The target was a histidine-containing phosphotransfer (HPt) domain-containing protein from Sphingomonas, possibly just one domain of it. The site was a largely helical surface where exposed hydrophobic side chains lay among charged and polar ones.

Target sequence: MRNETGLQFRLAQAKEACIERMQGTADWLIATDPSDRDALRQCGHRLVGTLGSFGFGDAARMASALERACDAEPEQVRLAALTLAETLRTLPR

The binder was a 126-residue nanobody (VHH) that started as: QVQLVESGGGPVEAGGSLRLSCAASGRTASRYNFAWFRQAPGKEREFLSVLFLSLRPVSIADSVKGRFTMSRDPAKITVYLQMNGLKPEDTAVYYCAATPQGQVVYANSNSDLYDWGQGTQVTVSS

All structures and binding outcomes described here were computed, and none was measured. Numbering is sequential along each chain and follows no antibody scheme. Residues belong to the binder unless marked as the target's.

At the start, CDR2 residues F52, S54 and L55 gathered around target E86, while V104 to A107 of CDR3 ran from target M62 to E75 and Q76. Framework F47 rested on target E75 and L79. Each mutant was built on and compared with the parent sequence, meaning the best design up to that point.

The first mutant was S54T/Q101P. S54 in CDR2 had leaned on target E86, and Q101 in CDR3 had no lasting contact. The binder with these swaps was a stronger predicted hit than the parent sequence and replaced it. T54 still packed on target E86, hydrogen-bonded to it, and added backbone hydrogen bonds to target E86 and R89, while P101 found no steady partner. Threonine's branch may have held the hydroxyl in place, though proline could also have helped by stiffening CDR3.

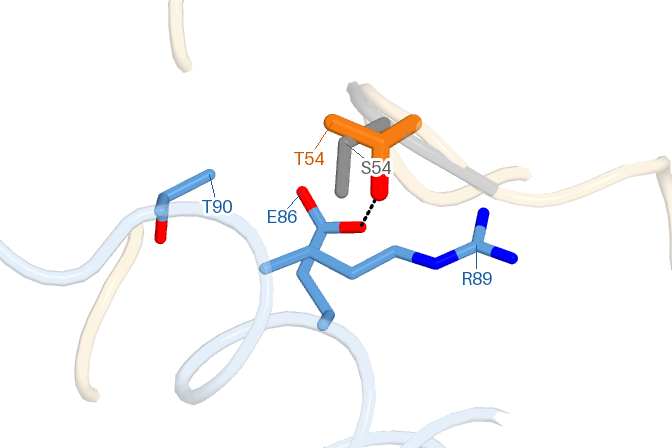
S54T beside target E86, R89 and T90, with the old side chain gray, the new one orange and target residues blue. The close-ups each come from a single predicted structure, whose polar contacts are dashed; the discussion ignores those that don't recur across predictions.

P101L/Q103G changed two CDR3 residues, of which only Q103 had grazed the target, at M62 and T83. With these swaps, recognition was predicted to deteriorate sharply, and they were dropped. L101 brushed target E86 and T90, G103 kept the faint contacts, and V105 lost its backbone hydrogen bond to target Q76. Removing a proline while adding a glycine probably loosened the loop.

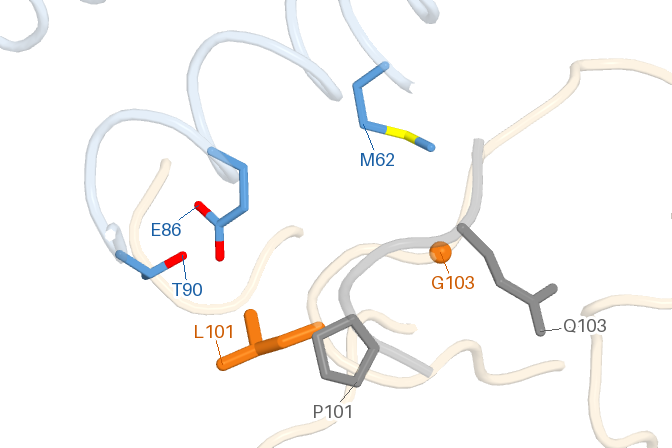
Q103G and P101L with target M62, E86 and T90.

V58R/Q103L replaced a CDR2 valine that sat on target L82, along with the glutamine near target M62 and T83. According to the prediction, this mutant bound far worse than the parent sequence. It had no reliable bound structure to inspect. A long, charged arginine plausibly suited the leucine surface poorly, but either swap could have been responsible.

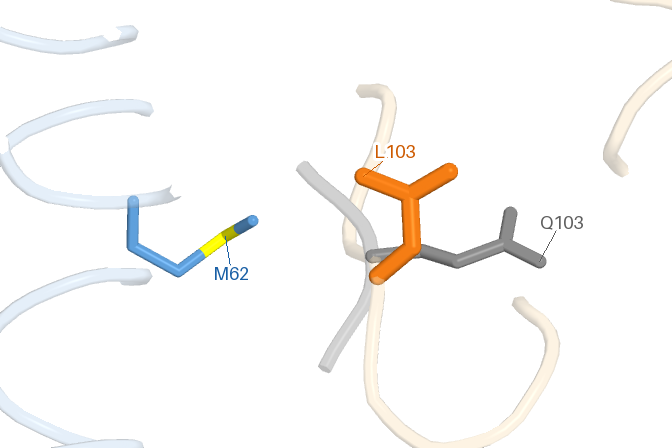
Q103L laid onto the earlier design's pose, with target M62.

V104P/A107V altered the part of CDR3 lying on the target. V104 had touched target M62, and A107 had made a backbone hydrogen bond to target Q76. When the binder took on both, its predicted engagement was enhanced, and they were carried forward. P104 stayed on target M62, and V107 kept the bond while packing against target E75 and Q76, although V105 lost a backbone hydrogen bond to target T83. A stiffer loop, the extra nonpolar surface at 107, or both may have outweighed that loss.

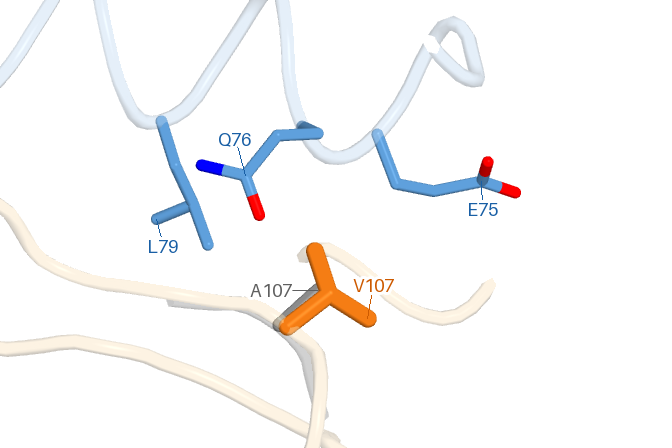
A107V with target E75, Q76 and L79.

In L55I/G102Y, the CDR2 leucine had contacted target I30, L82, E86 and R89, and the CDR3 glycine had skimmed target D58 and M62. The mutant was modelled as a hit comparable to the parent sequence, which stayed in place. I55 traded target R89 for A85, and T54 picked up the arginine. Y102 packed on target D58 and T87, with a backbone hydrogen bond to target R61 and a hydrogen bond to the backbone of target T90. The contacts did not explain why these additions brought no net gain.

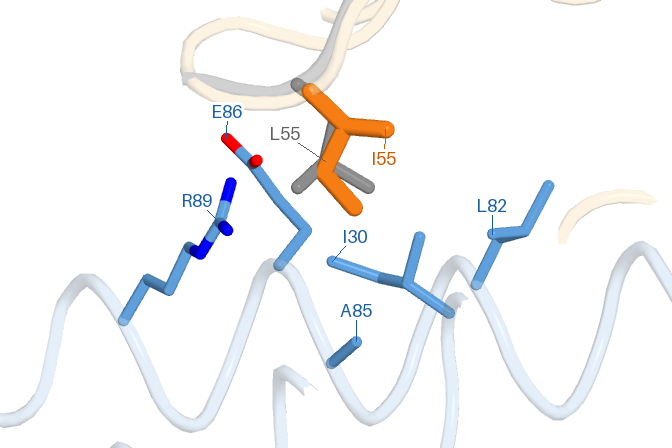
L55I among target I30, L82, A85, E86 and R89.

L53T/Y106W involved both loops. L53 had formed a backbone hydrogen bond to target E86, and Y106 had only just reached target Q76 and L79. Recognition was expected to deteriorate greatly with this pair, so it was set aside. T53 kept its bond and added another to target E86, and W106 settled against target Q76, but L55 lost its packing on target E86. The bulky indole or the altered CDR2 may have shifted the fit despite the added contacts.

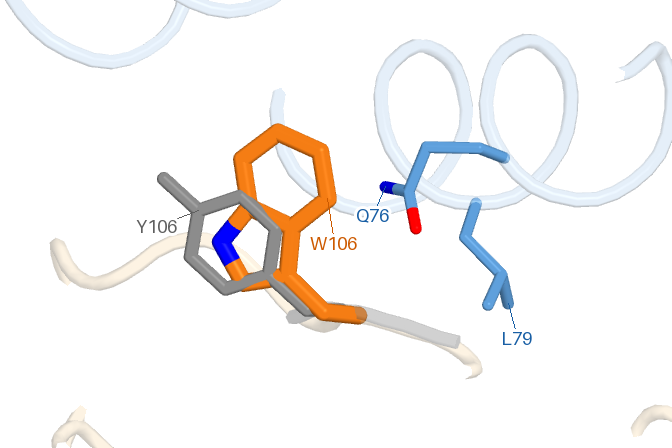
Y106W next to target Q76 and L79.

F52I/G102D exchanged the CDR2 ring that covered target L82, T83 and E86, and the glycine near target D58 and M62. The prediction had this mutant binding far worse than the parent sequence, with no dependable placement on the target. Isoleucine may have been unable to replace the broad aromatic face, and an aspartate could have been repelled by target D58.

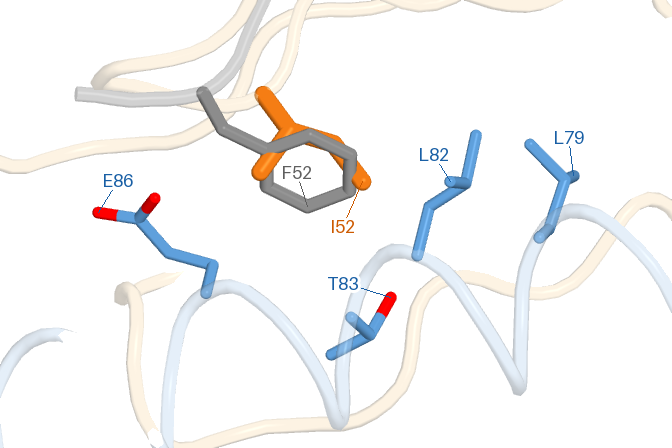
F52I with target L79, L82, T83 and E86.

F52S/G102F changed the same ring on target L82, T83 and E86 and the same lightly touching glycine. With these swaps, modelled engagement was severely impaired, and no trustworthy complex emerged. Since the similar tyrosine had been tolerated at 102 alongside L55I, replacing F52 with a small polar residue seemed the likelier cause.

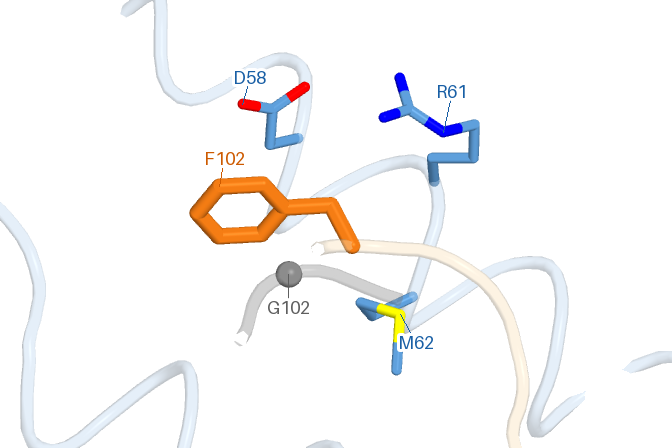
G102F near target D58, R61 and M62.

L55Y/V105T replaced two aliphatic residues. L55 had lain against target I30, L82, E86 and R89, while V105 had packed on target L79 and made a backbone hydrogen bond to target Q76. This binder was a far weaker predicted hit than the parent sequence, and its position on the target was uncertain. Tyrosine may have been too large, and threonine, though shaped like valine, would have put a hydroxyl against a leucine.

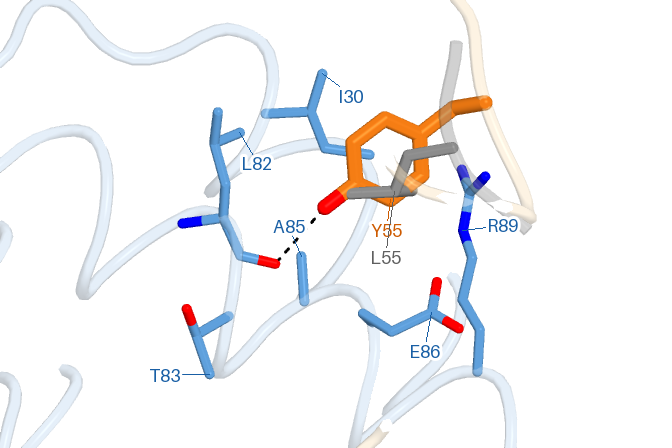
L55Y with target I30, L82, T83, A85, E86 and R89.

In V58M/V107Y, V58 had touched target L82, and V107 had packed on target E75 and Q76 with a backbone hydrogen bond to the latter. Once the swaps were made, computed recognition deteriorated, and neither was kept. M58 still met target L82, and Y107 retained the bond but now packed on target E75 and L79. L55 gained a backbone hydrogen bond to target E86 and Y106 gained packing on target Q76, while framework I60 came off target E75. The larger ring may have crowded that end of the site, though methionine's effect was not separated out.

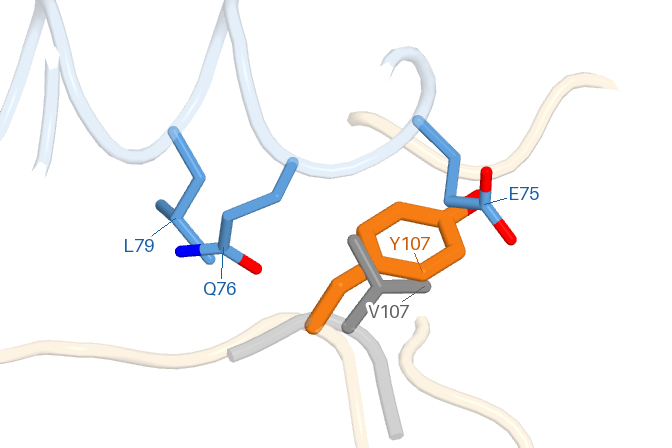
V107Y beside target E75, Q76 and L79.

Q103V was a single swap of the CDR3 glutamine that grazed target M62 and T83. According to the prediction, it bound worse than the parent sequence. V103 made the same faint contacts, but over in CDR2, T54 lost its backbone hydrogen bond to target R89. This suggested that 103 mattered through loop shape, which a β-branched residue can alter.

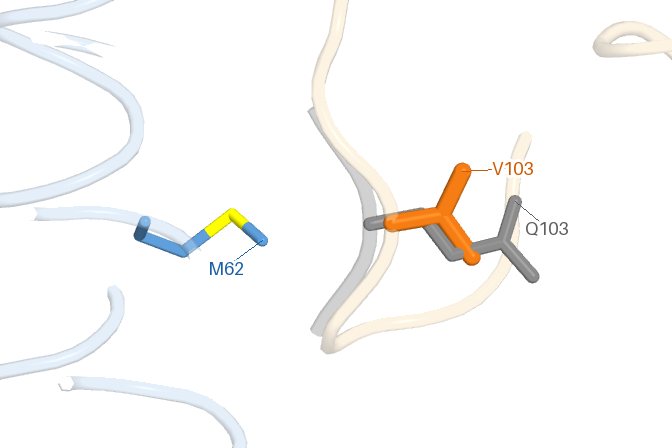
Q103V with target M62.

Q103N/V105Q shortened that glutamine and replaced the valine that rested on target L79 and shared a backbone hydrogen bond with target Q76. With both swaps, engagement was expected to be heavily impaired. No convincing bound arrangement was found. A polar amide probably matched target L79 poorly, and losing Q103 may have added to the cost.

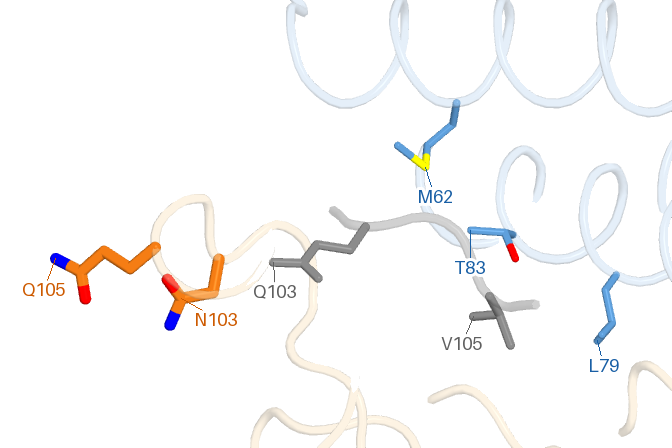
V105Q and Q103N laid onto the earlier design's pose, with target M62, L79 and T83.

L53P changed only the CDR2 leucine that had a backbone hydrogen bond to target E86. The binder with this swap was a stronger predicted hit and became the parent sequence. P53 packed against target E86 in place of that bond, and neighbouring T54 gained a hydrogen bond to target R89. Proline restricts the backbone, so it probably favored a loop shape that presented T54 well.

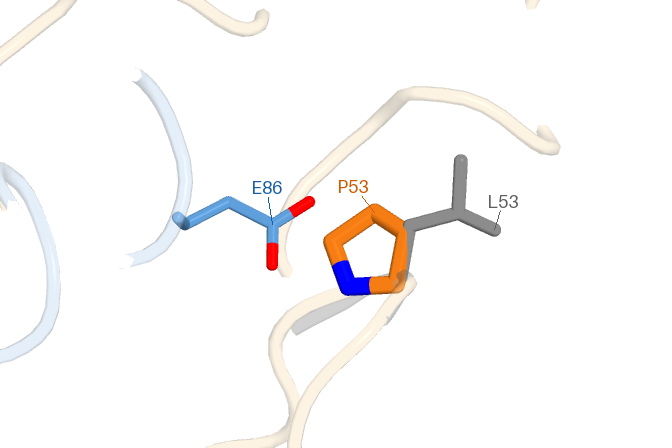
L53P next to target E86.

Y32H lay in CDR1, where the tyrosine had no persistent contact with the target. Recognition was predicted to continue essentially unaltered, and the swap was not adopted. Histidine made no steady contact either, consistent with a position outside the interface.

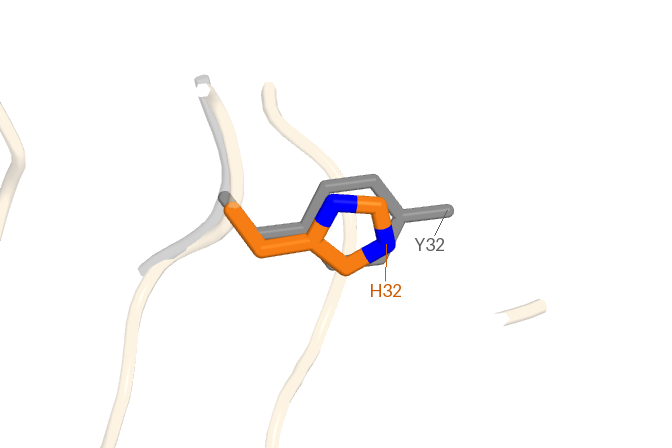
Y32H, with no target residue close enough to be drawn.

R56G/V105I replaced a CDR2 arginine that had no steady partner, and the valine with packing on target L79 and a backbone hydrogen bond to target Q76. In the prediction, this mutant bound better than the parent sequence and succeeded it. G56 had no steady partner either, while I105 kept valine's contacts and also reached target T83.

CDR2 rearranged as well. L55 gained packing on target A85 and a backbone hydrogen bond to target E86, P53 and T54 stopped packing on that glutamate, and T54 exchanged its backbone hydrogen bond to target R89 for packing. Isoleucine's extra carbon may have filled spare room, or glycine may have let CDR2 resettle; neither was tested alone.

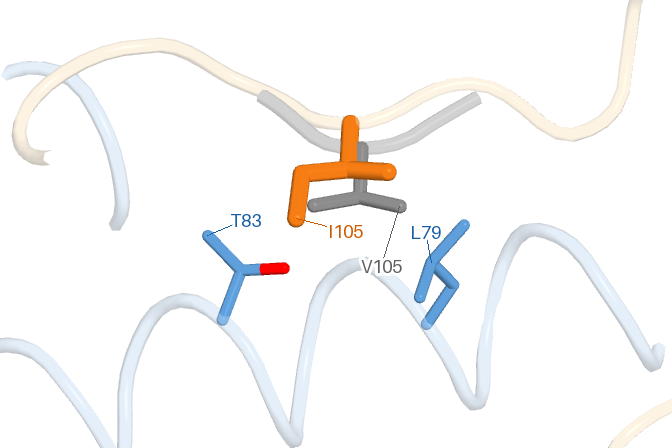
V105I with target L79 and T83.

V50D/T54Y fell within CDR2. V50 had touched target L79, and T54 had hydrogen-bonded to target E86 while leaning on target R89. When the binder took on these swaps, its computed engagement was greatly impaired, and it could not be placed with confidence. Burying a carboxylate against leucine would be costly, and tyrosine probably could not reproduce threonine's close-range hydrogen bonding.

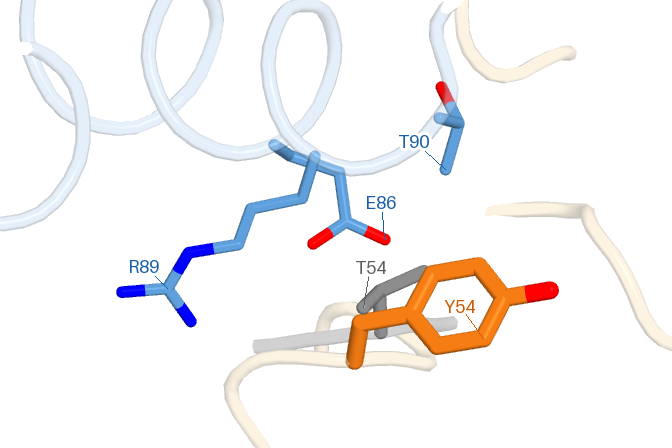
T54Y beside target E86, R89 and T90.

L55Y/I105F introduced two aromatic rings. L55 had packed on target I30, L82, A85 and E86, and I105 on target L79 and T83, with backbone hydrogen bonds to target E86 and Q76 respectively. The mutant was modelled as a much weaker hit than the parent sequence. Y55 kept its bond but packed only on target I30 and L82, while F105 lost its bond and merely brushed target Q76 and L79.

Elsewhere, P53 regained target E86, P101 made a backbone hydrogen bond to target T87, and N108 hydrogen-bonded to target E73, but I60 left target E75 and P104 left target A65. One or both rings were probably too bulky for the original seating.

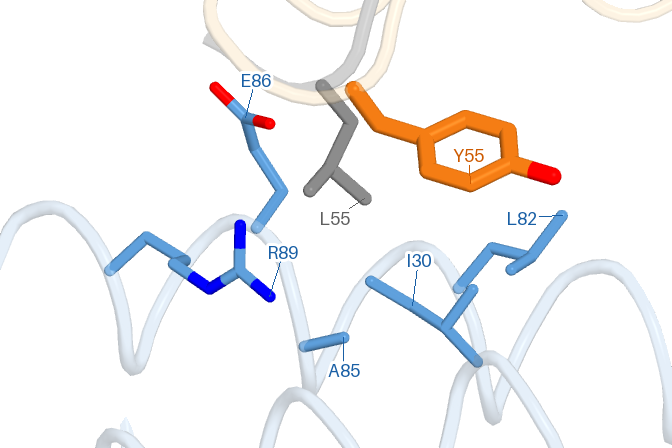
L55Y among target I30, L82, A85, E86 and R89.

L55R/G102P replaced the same leucine on target I30, L82, A85 and E86, plus the glycine that skimmed target D58, R61 and M62. With these swaps, predicted recognition deteriorated steeply, leaving no reliable complex and the parent sequence unchanged. Arginine would have brought charge onto a hydrophobic patch near target R89, and proline may have forbidden a backbone shape that glycine allowed.

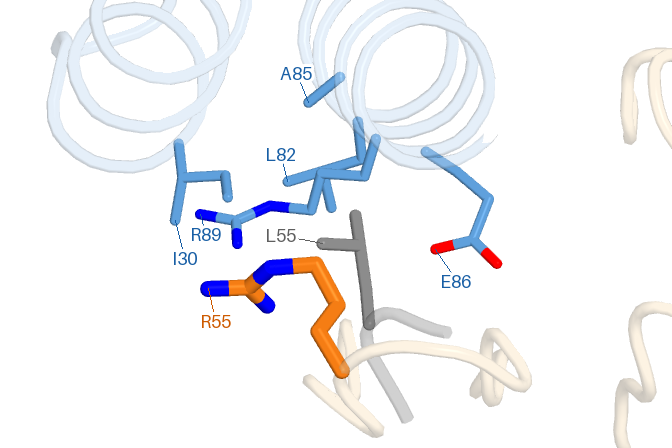
L55R with target I30, L82, A85, E86 and R89.

The best design overall carried L53P/S54T/R56G/Q101P/V104P/V105I/A107V. It was predicted to bind far better than the starting nanobody, and its interface was modelled with confidence.

Final sequence: QVQLVESGGGPVEAGGSLRLSCAASGRTASRYNFAWFRQAPGKEREFLSVLFPTLGPVSIADSVKGRFTMSRDPAKITVYLQMNGLKPEDTAVYYCAATPPGQPIYVNSNSDLYDWGQGTQVTVSS

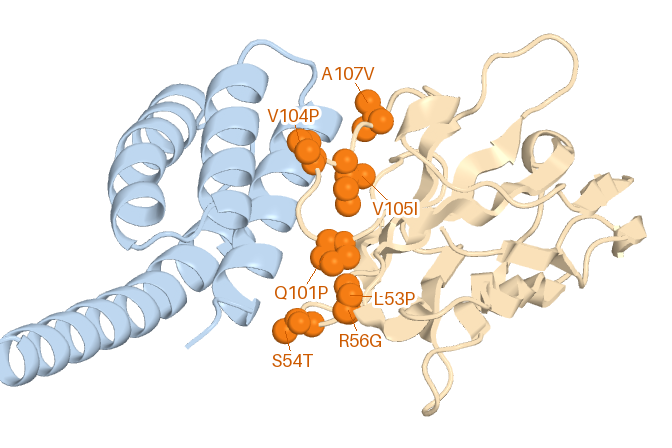
The whole final complex, with the target pale blue, the binder pale orange and side chains that differ from the start as orange spheres.

The predictions favored a binder that covered target L79 and L82 with closely fitting hydrophobic side chains. F47, V50 and I105 met the former, and F52, L55 and V58 the latter. The preferred pattern was an aromatic ring at 52, leucine or isoleucine at 55, and isoleucine or valine at 105. Around this core, the favored designs had a small hydroxyl-bearing residue at 54 bonded to target E86, a compact valine at 107 against target E75 and Q76, and backbone hydrogen bonds from 105 and 107 to target Q76. Proline was favored at 53 on its own, and at 101 and 104 as part of paired swaps, with P104 resting on target M62 and A65. Glutamine was best left at 103 despite its slight contact.

The predictions argued against charged or polar residues in the hydrophobic core, large rings at 54, 55, 105 or 107, and the loss of F52, although these warnings all came from paired swaps. They also did not reliably reward added contacts, particularly where existing packing or the backbone hydrogen bond from 105 to target Q76 was lost in exchange.